# Editing a nanobody against a DUF3575 protein

The target is a DUF3575 domain-containing protein from Chitinophagaceae.

Target sequence: MKTFVMWVLILWSMTASAQSFGIRLGHSLTPADYLSLRYEHWTNGTINFTLAGFAERSKNHSLNYANYGADLQAEYASSRNSDALPLWGWRAGLGATWQIENDPWVYKDLPGRSRMNYGAVCELSGECFISDAFRLNAFIQQKLLFNTKLGSLRSCFGLGLTYLFPSL

Starting nanobody, numbered sequentially rather than by an antibody scheme: QVQLQESGGGLVQAGGSLRLSCAASGSRFRSYIMGWYRQAPGKEREFVAGINSRGVTAYADSVKGRFTISRDNDTVYLQMNSLKPEDTAVYYCAANWDPNQNSVDYMDYWGQGTQVTVSS

All structures and binding effects here are computational predictions, not experimental measurements.

## Design 1: G50M, Q101Y, N102Y

With the starting nanobody as the template, what do three larger side chains do?

Prediction: Computed binding goes down sharply, and no reliable pose emerges. In the template, Gly50 grazes target Leu168, Gln101 rests on target Gly45, and Asn102 lies against target Ser17 and Ala18. Crowding is plausible, but no single edit can be blamed.

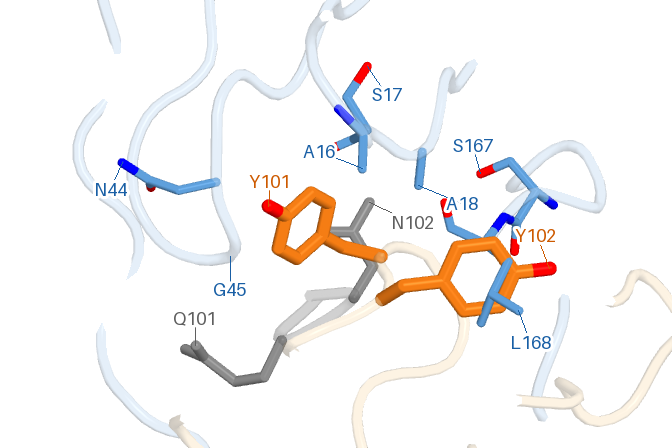
Q101Y and N102Y, overlaid on the template's pose near target Ser17, Ala18 and Gly45, with old side chains gray, new ones orange and target residues blue. Here and below, any dashes link polar atoms that lie close in one sampled model; the text goes by what most predictions agree on, which may be fewer bonds.

## Design 2: S53N, R54H

How does the binder respond to these neighboring CDR2 edits?

Prediction: It is expected to be a weaker binder, with an uncertain placement. The template's Ser53 hydrogen-bonds to target Asp132, while Arg54 lies against target Ala133 and Pro166 and bonds to the Leu164 backbone. Histidine, shorter and usually neutral, may not reach that backbone.

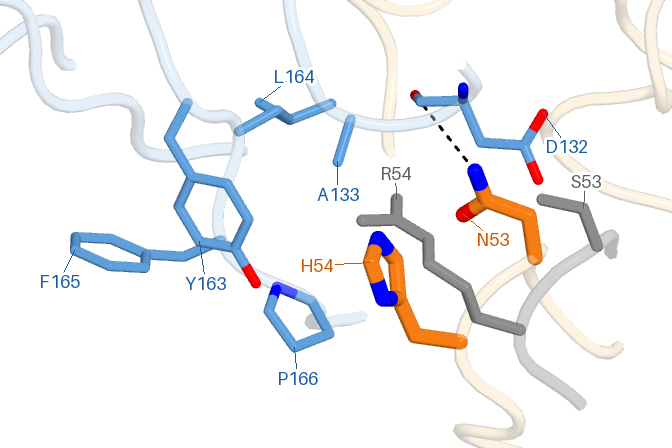
S53N and R54H near target Asp132, Ala133, Leu164 and Pro166.

## Design 3: N52D, P99G, N100K

What follows from adding two charges and replacing a proline?

Prediction: Computed binding goes far down, leaving no dependable pose. Binder Asn52 hydrogen-bonds to the target's Ser167 backbone, Pro99 sits on target Phe129, and Asn100 touches target Trp42 and bonds to Arg135. Lysine could repel that arginine, while glycine gives up proline's rigidity and packing surface.

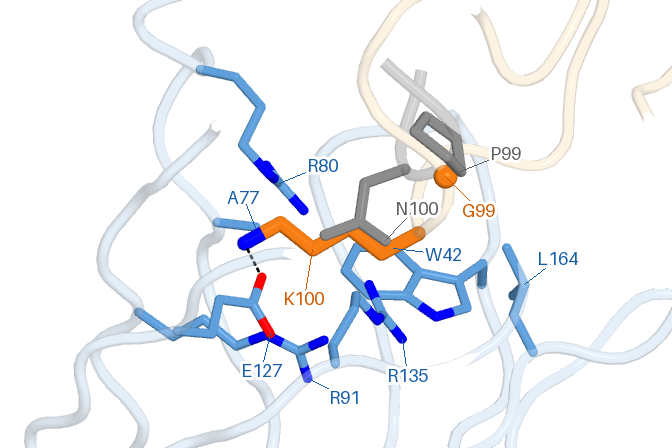
P99G and N100K near target Trp42, Arg91 and Arg135.

## Design 4: Y32P, R54K

What happens with proline in CDR1 and lysine in CDR2?

Prediction: A much weaker binder is expected, and its position is unresolved. Proline removes the Tyr32 ring that meets target Asp132 and Leu164, and may distort the loop. Lysine keeps the charge of Arg54 but lacks its flat, hydrogen-bonding guanidinium group.

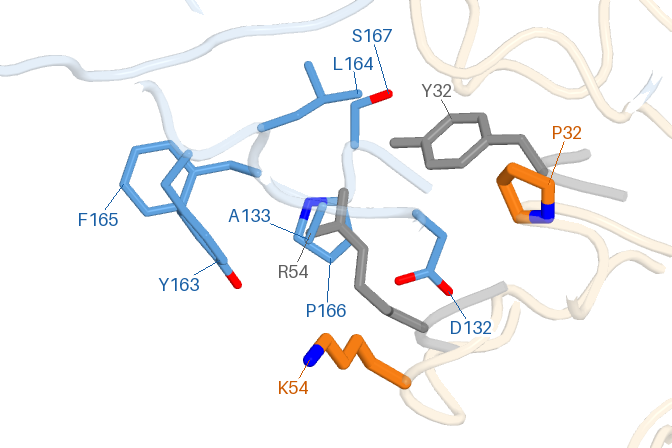
Y32P and R54K near target Asp132, Leu164 and Pro166.

## Design 5: S53H, R54L, N102Y

How do histidine, leucine and tyrosine fare at these polar positions?

Prediction: Computed binding goes down steeply, without a trustworthy pose. Leucine's side chain cannot reproduce the bond from Arg54 to the target's Leu164 backbone. The new rings may also fit poorly where Ser53 meets target Asp132 and Asn102 meets target Ala18.

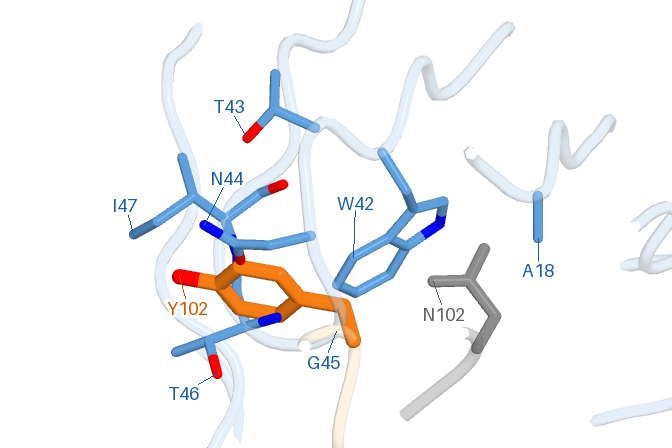
N102Y, overlaid on the template's pose near target Ala18, Trp42 and Gly45.

## Design 6: N100Q, Q101R

What comes of lengthening two adjacent CDR3 side chains?

Prediction: This is expected to be a far weaker binder, with no convincing placement. Glutamine shifts the amide that Asn100 presents to target Arg135. Arginine replaces Gln101, beside target Gly45, and adds positive charge near a patch already rich in arginine. Either could be responsible.

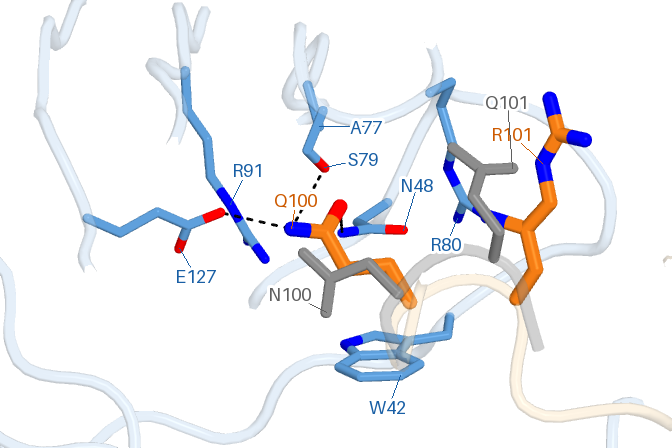
N100Q and Q101R near target Trp42, Arg80 and Arg91.

## Design 7: G50E, R54Y, Y109R

What is the effect of rearranging charge across CDR2 and CDR3?

Prediction: Computed binding goes down heavily, and the pose is undetermined. Glutamate replaces Gly50 near the target's hydrophobic Leu168, perhaps an awkward spot for a charge. The edits also replace Arg54, which bonds to the target's Leu164 backbone, and Tyr109, which bonds to target Ser82.

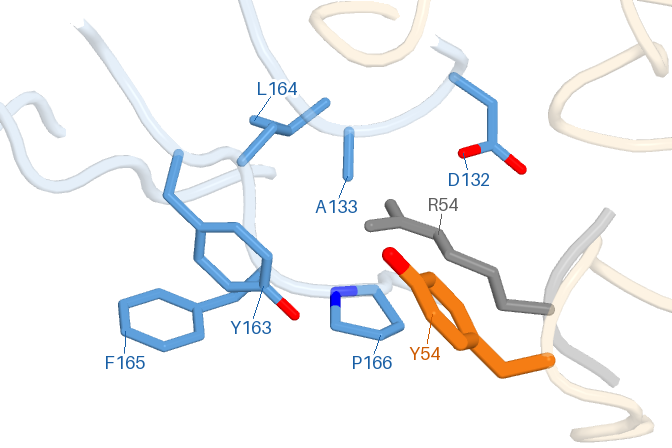
R54Y near target Ala133, Leu164 and Pro166.

## Design 8: R30E, G50Y, S53G

Does a charge reversal, with one residue enlarged and another shrunk, change binding?

Prediction: Yes, a much weaker binder is expected, with no settled pose. Target Asp132 forms a salt bridge with the template's Arg30 and a hydrogen bond with its Ser53. Glutamate would likely repel it, and glycine has no hydroxyl to offer. Tyrosine may also crowd the binder's position 50.

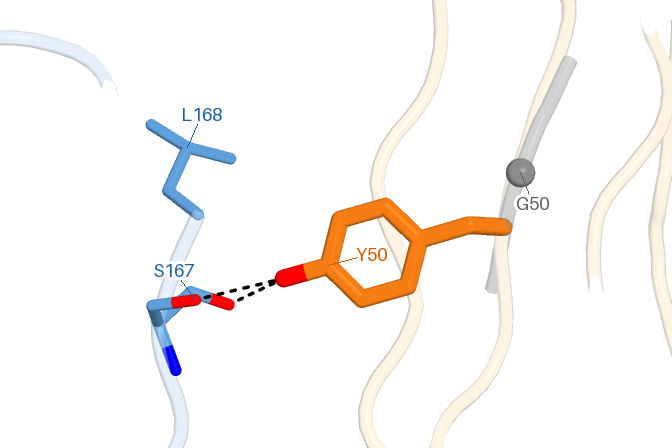
G50Y near target Ser167 and Leu168.

## Design 9: F29Y, R54G, Q101P

How does the binder fare with an edit in each CDR?

Prediction: Computed binding goes down a long way, and no credible pose is found. Tyrosine adds a hydroxyl where Phe29 touches target Leu85. Glycine removes the whole Arg54 side chain from beside target Pro166, and proline may bend CDR3 where Gln101 meets target Gly45.

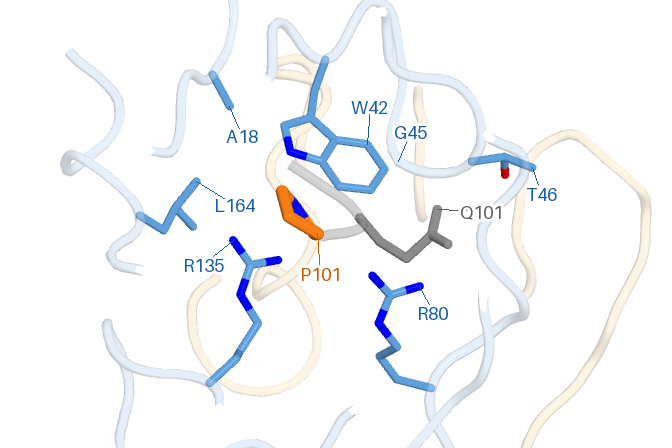
Q101P near target Ala18, Trp42 and Gly45.

## Design 10: R28G, V56I, N100Y

What results from trimming CDR1 while enlarging residues in CDR2 and CDR3?

Prediction: A stronger binder is expected, and it becomes the template. Where Asn100 meets only target Trp42 and Arg135, Tyr100 nestles among target Trp42, Gly45, Arg80, Glu127, Phe129 and Leu164. It hydrogen-bonds to target Arg91, Glu127 and Arg135, and through its backbone to Ser17. A ring tipped with a hydroxyl suits this mixed aromatic and charged pocket.

Nearby, binder Asn102 gains bonds to target Ser17 and Ser167. Ile56 keeps valine's contacts with target Ser167 and Leu168, while Gly28 gives up arginine's contact with target Leu85. Tyr100 is the likeliest source of the gain, though it is not tested alone.

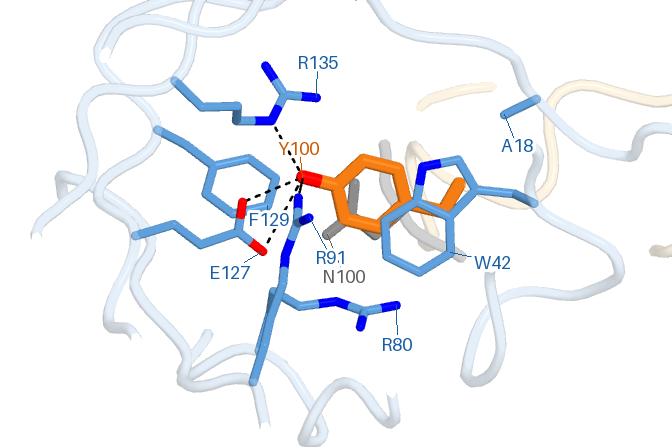
N100Y among target Trp42, Arg91, Glu127, Phe129 and Arg135.

## Design 11: I33V, N102Q

What happens when one side chain loses a carbon and another gains one?

Prediction: Computed binding goes up, and both edits join the template. Val33 touches target Leu168 just as isoleucine does. Gln102 preserves asparagine's hydrogen bonds with target Ser17 and Ser167 but rests on target Leu164 instead of Ala18. Its extra reach may improve packing, although the two edits cannot be separated.

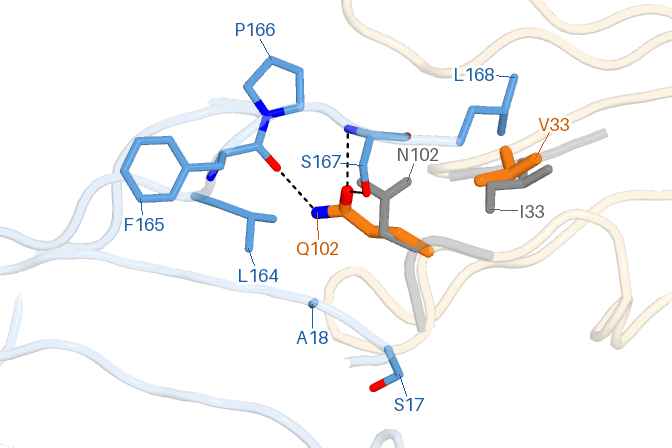
I33V and N102Q near target Ser17, Leu164, Ser167 and Leu168.

## Design 12: N52S, D98S, S103T

How do three hydroxyl-bearing replacements affect the new template?

Prediction: The result is expected to be a far weaker binder, and its pose shifts. Ser52 touches target Leu168 but lacks asparagine's bond to the Ser167 backbone. Ser98 cannot maintain aspartate's salt bridge to target Arg80, and Thr103 only brushes target Leu168. The salt bridge from binder Arg30 to target Asp132 also disappears, suggesting that these polar links help hold the binder in register.

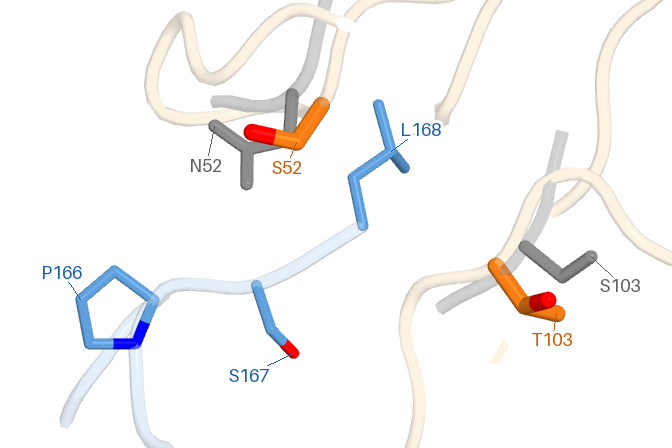
N52S and S103T near target Pro166, Ser167 and Leu168.

## Design 13: G50N, P99Y

What do an amide in CDR2 and another ring in CDR3 bring?

Prediction: Computed binding goes down greatly, with no reliable pose. Replacing Pro99, which sits on target Phe129, may disturb the turn that presents Tyr100. Gly50 scarcely touches target Leu168, so any need for glycine there may reflect limited room within the binder.

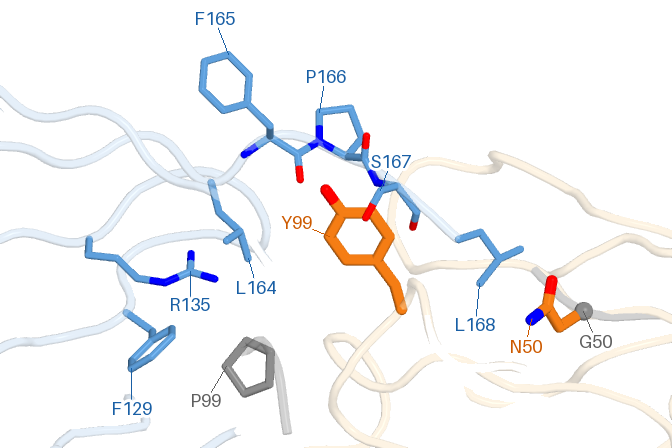
G50N and P99Y, overlaid on the template's pose near target Phe129 and Leu168.

## Design 14: F29L, A58K, W97T

What follows from replacing two aromatic residues and adding a lysine?

Prediction: A much stronger binder is expected, and all three edits pass into the template. Leu29 loses phenylalanine's contacts with target Ser82, Leu85 and Leu87. Lys58 touches target Leu168, as alanine does, and neither Trp97 nor Thr97 holds a steady target contact. Binder Ile56 and Gln102 gain packing against target Ser167, but the contacts do not explain so large a gain.

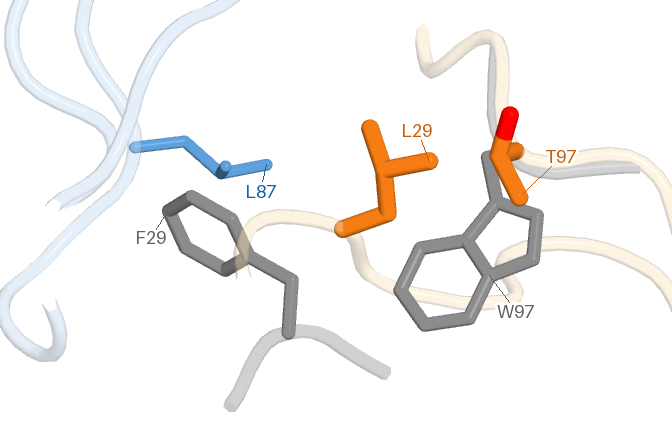
F29L and W97T, with target Leu87 drawn and the old binder overlaid on the new pose.

## Design 15: Y32F, G55R, D105Y

What happens when CDR1 loses a hydroxyl and two residues without steady target contacts grow?

Prediction: Computed binding goes down. Phe32 keeps tyrosine's contact with target Leu87 but not with Asp132, while Arg55 and Tyr105 find no lasting partner. Binder Gln102 loses hydrogen bonds to target Ser167 and the Phe165 backbone, and Ile56 loses its packing on Ser167, so the cost may be indirect.

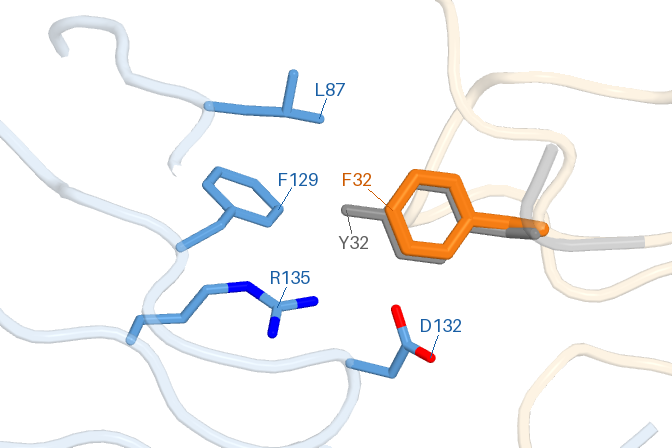
Y32F near target Leu87, Phe129 and Asp132.

## Design 16: Y32F, S103T, D105Y

How do Y32F and D105Y fare alongside S103T?

Prediction: This is also expected to be a weaker binder than the template. Phe32 now retains both target Leu87 and Asp132, Tyr105 reaches target Ala16, and Thr103, like serine, makes only glancing contact. Yet binder Gln102 again loses its bond to the target's Phe165 backbone, and Ile56 its packing on Ser167. The shared edits are suspects, but neither is isolated.

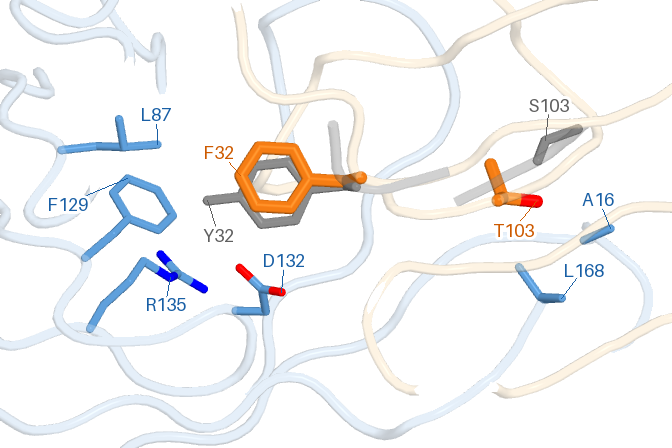
Y32F and S103T near target Ala16, Leu87, Asp132 and Leu168.

## What this target wants from a binder

Design 14 is the best overall and is expected to be a far stronger binder than the start, with a confidently modelled interface. It carries R28G, F29L, I33V, V56I, A58K, W97T, N100Y and N102Q.

Final sequence: QVQLQESGGGLVQAGGSLRLSCAASGSGLRSYVMGWYRQAPGKEREFVAGINSRGITKYADSVKGRFTISRDNDTVYLQMNSLKPEDTAVYYCAANTDPYQQSVDYMDYWGQGTQVTVSS

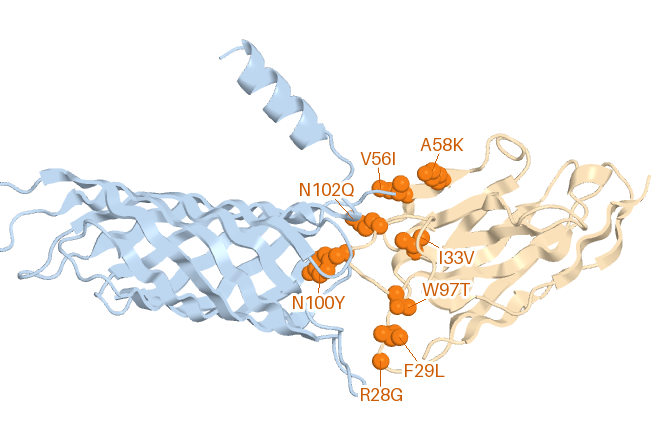
The final complex, with the target pale blue, the binder pale orange and side chains that differ from the start as orange spheres.

In CDR3, the predictions favor tyrosine at position 100, packing against target Trp42 and Phe129 while bonding to Arg91, Glu127 and Arg135. Around it, they favor acidic Asp98 opposite target Arg80, rigid Pro99 on target Phe129, and the long amide of Gln102 linking target Ser17, Phe165 and Ser167.

In CDR1 and CDR2, they favor Arg30, Tyr32 and small, polar Ser53 around target Asp132. Binder Asn52 and Arg54 supply hydrogen bonds to the backbone of the target's C-terminal stretch. Target Leu168 takes nonpolar contact from binder Val33, Ile56 and Val104, and probably from the hydrocarbon stem of Lys58. Bulky side chains appear dispensable at binder positions 28, 29 and 97.

The predictions disfavor enlarging binder Gly50, replacing Arg54 or Pro99, removing the salt bridges, putting lysine or glutamine at 100 or tyrosine at 102, and pairing Y32F with D105Y. Because every design combines edits, these preferences remain inferences about individual positions.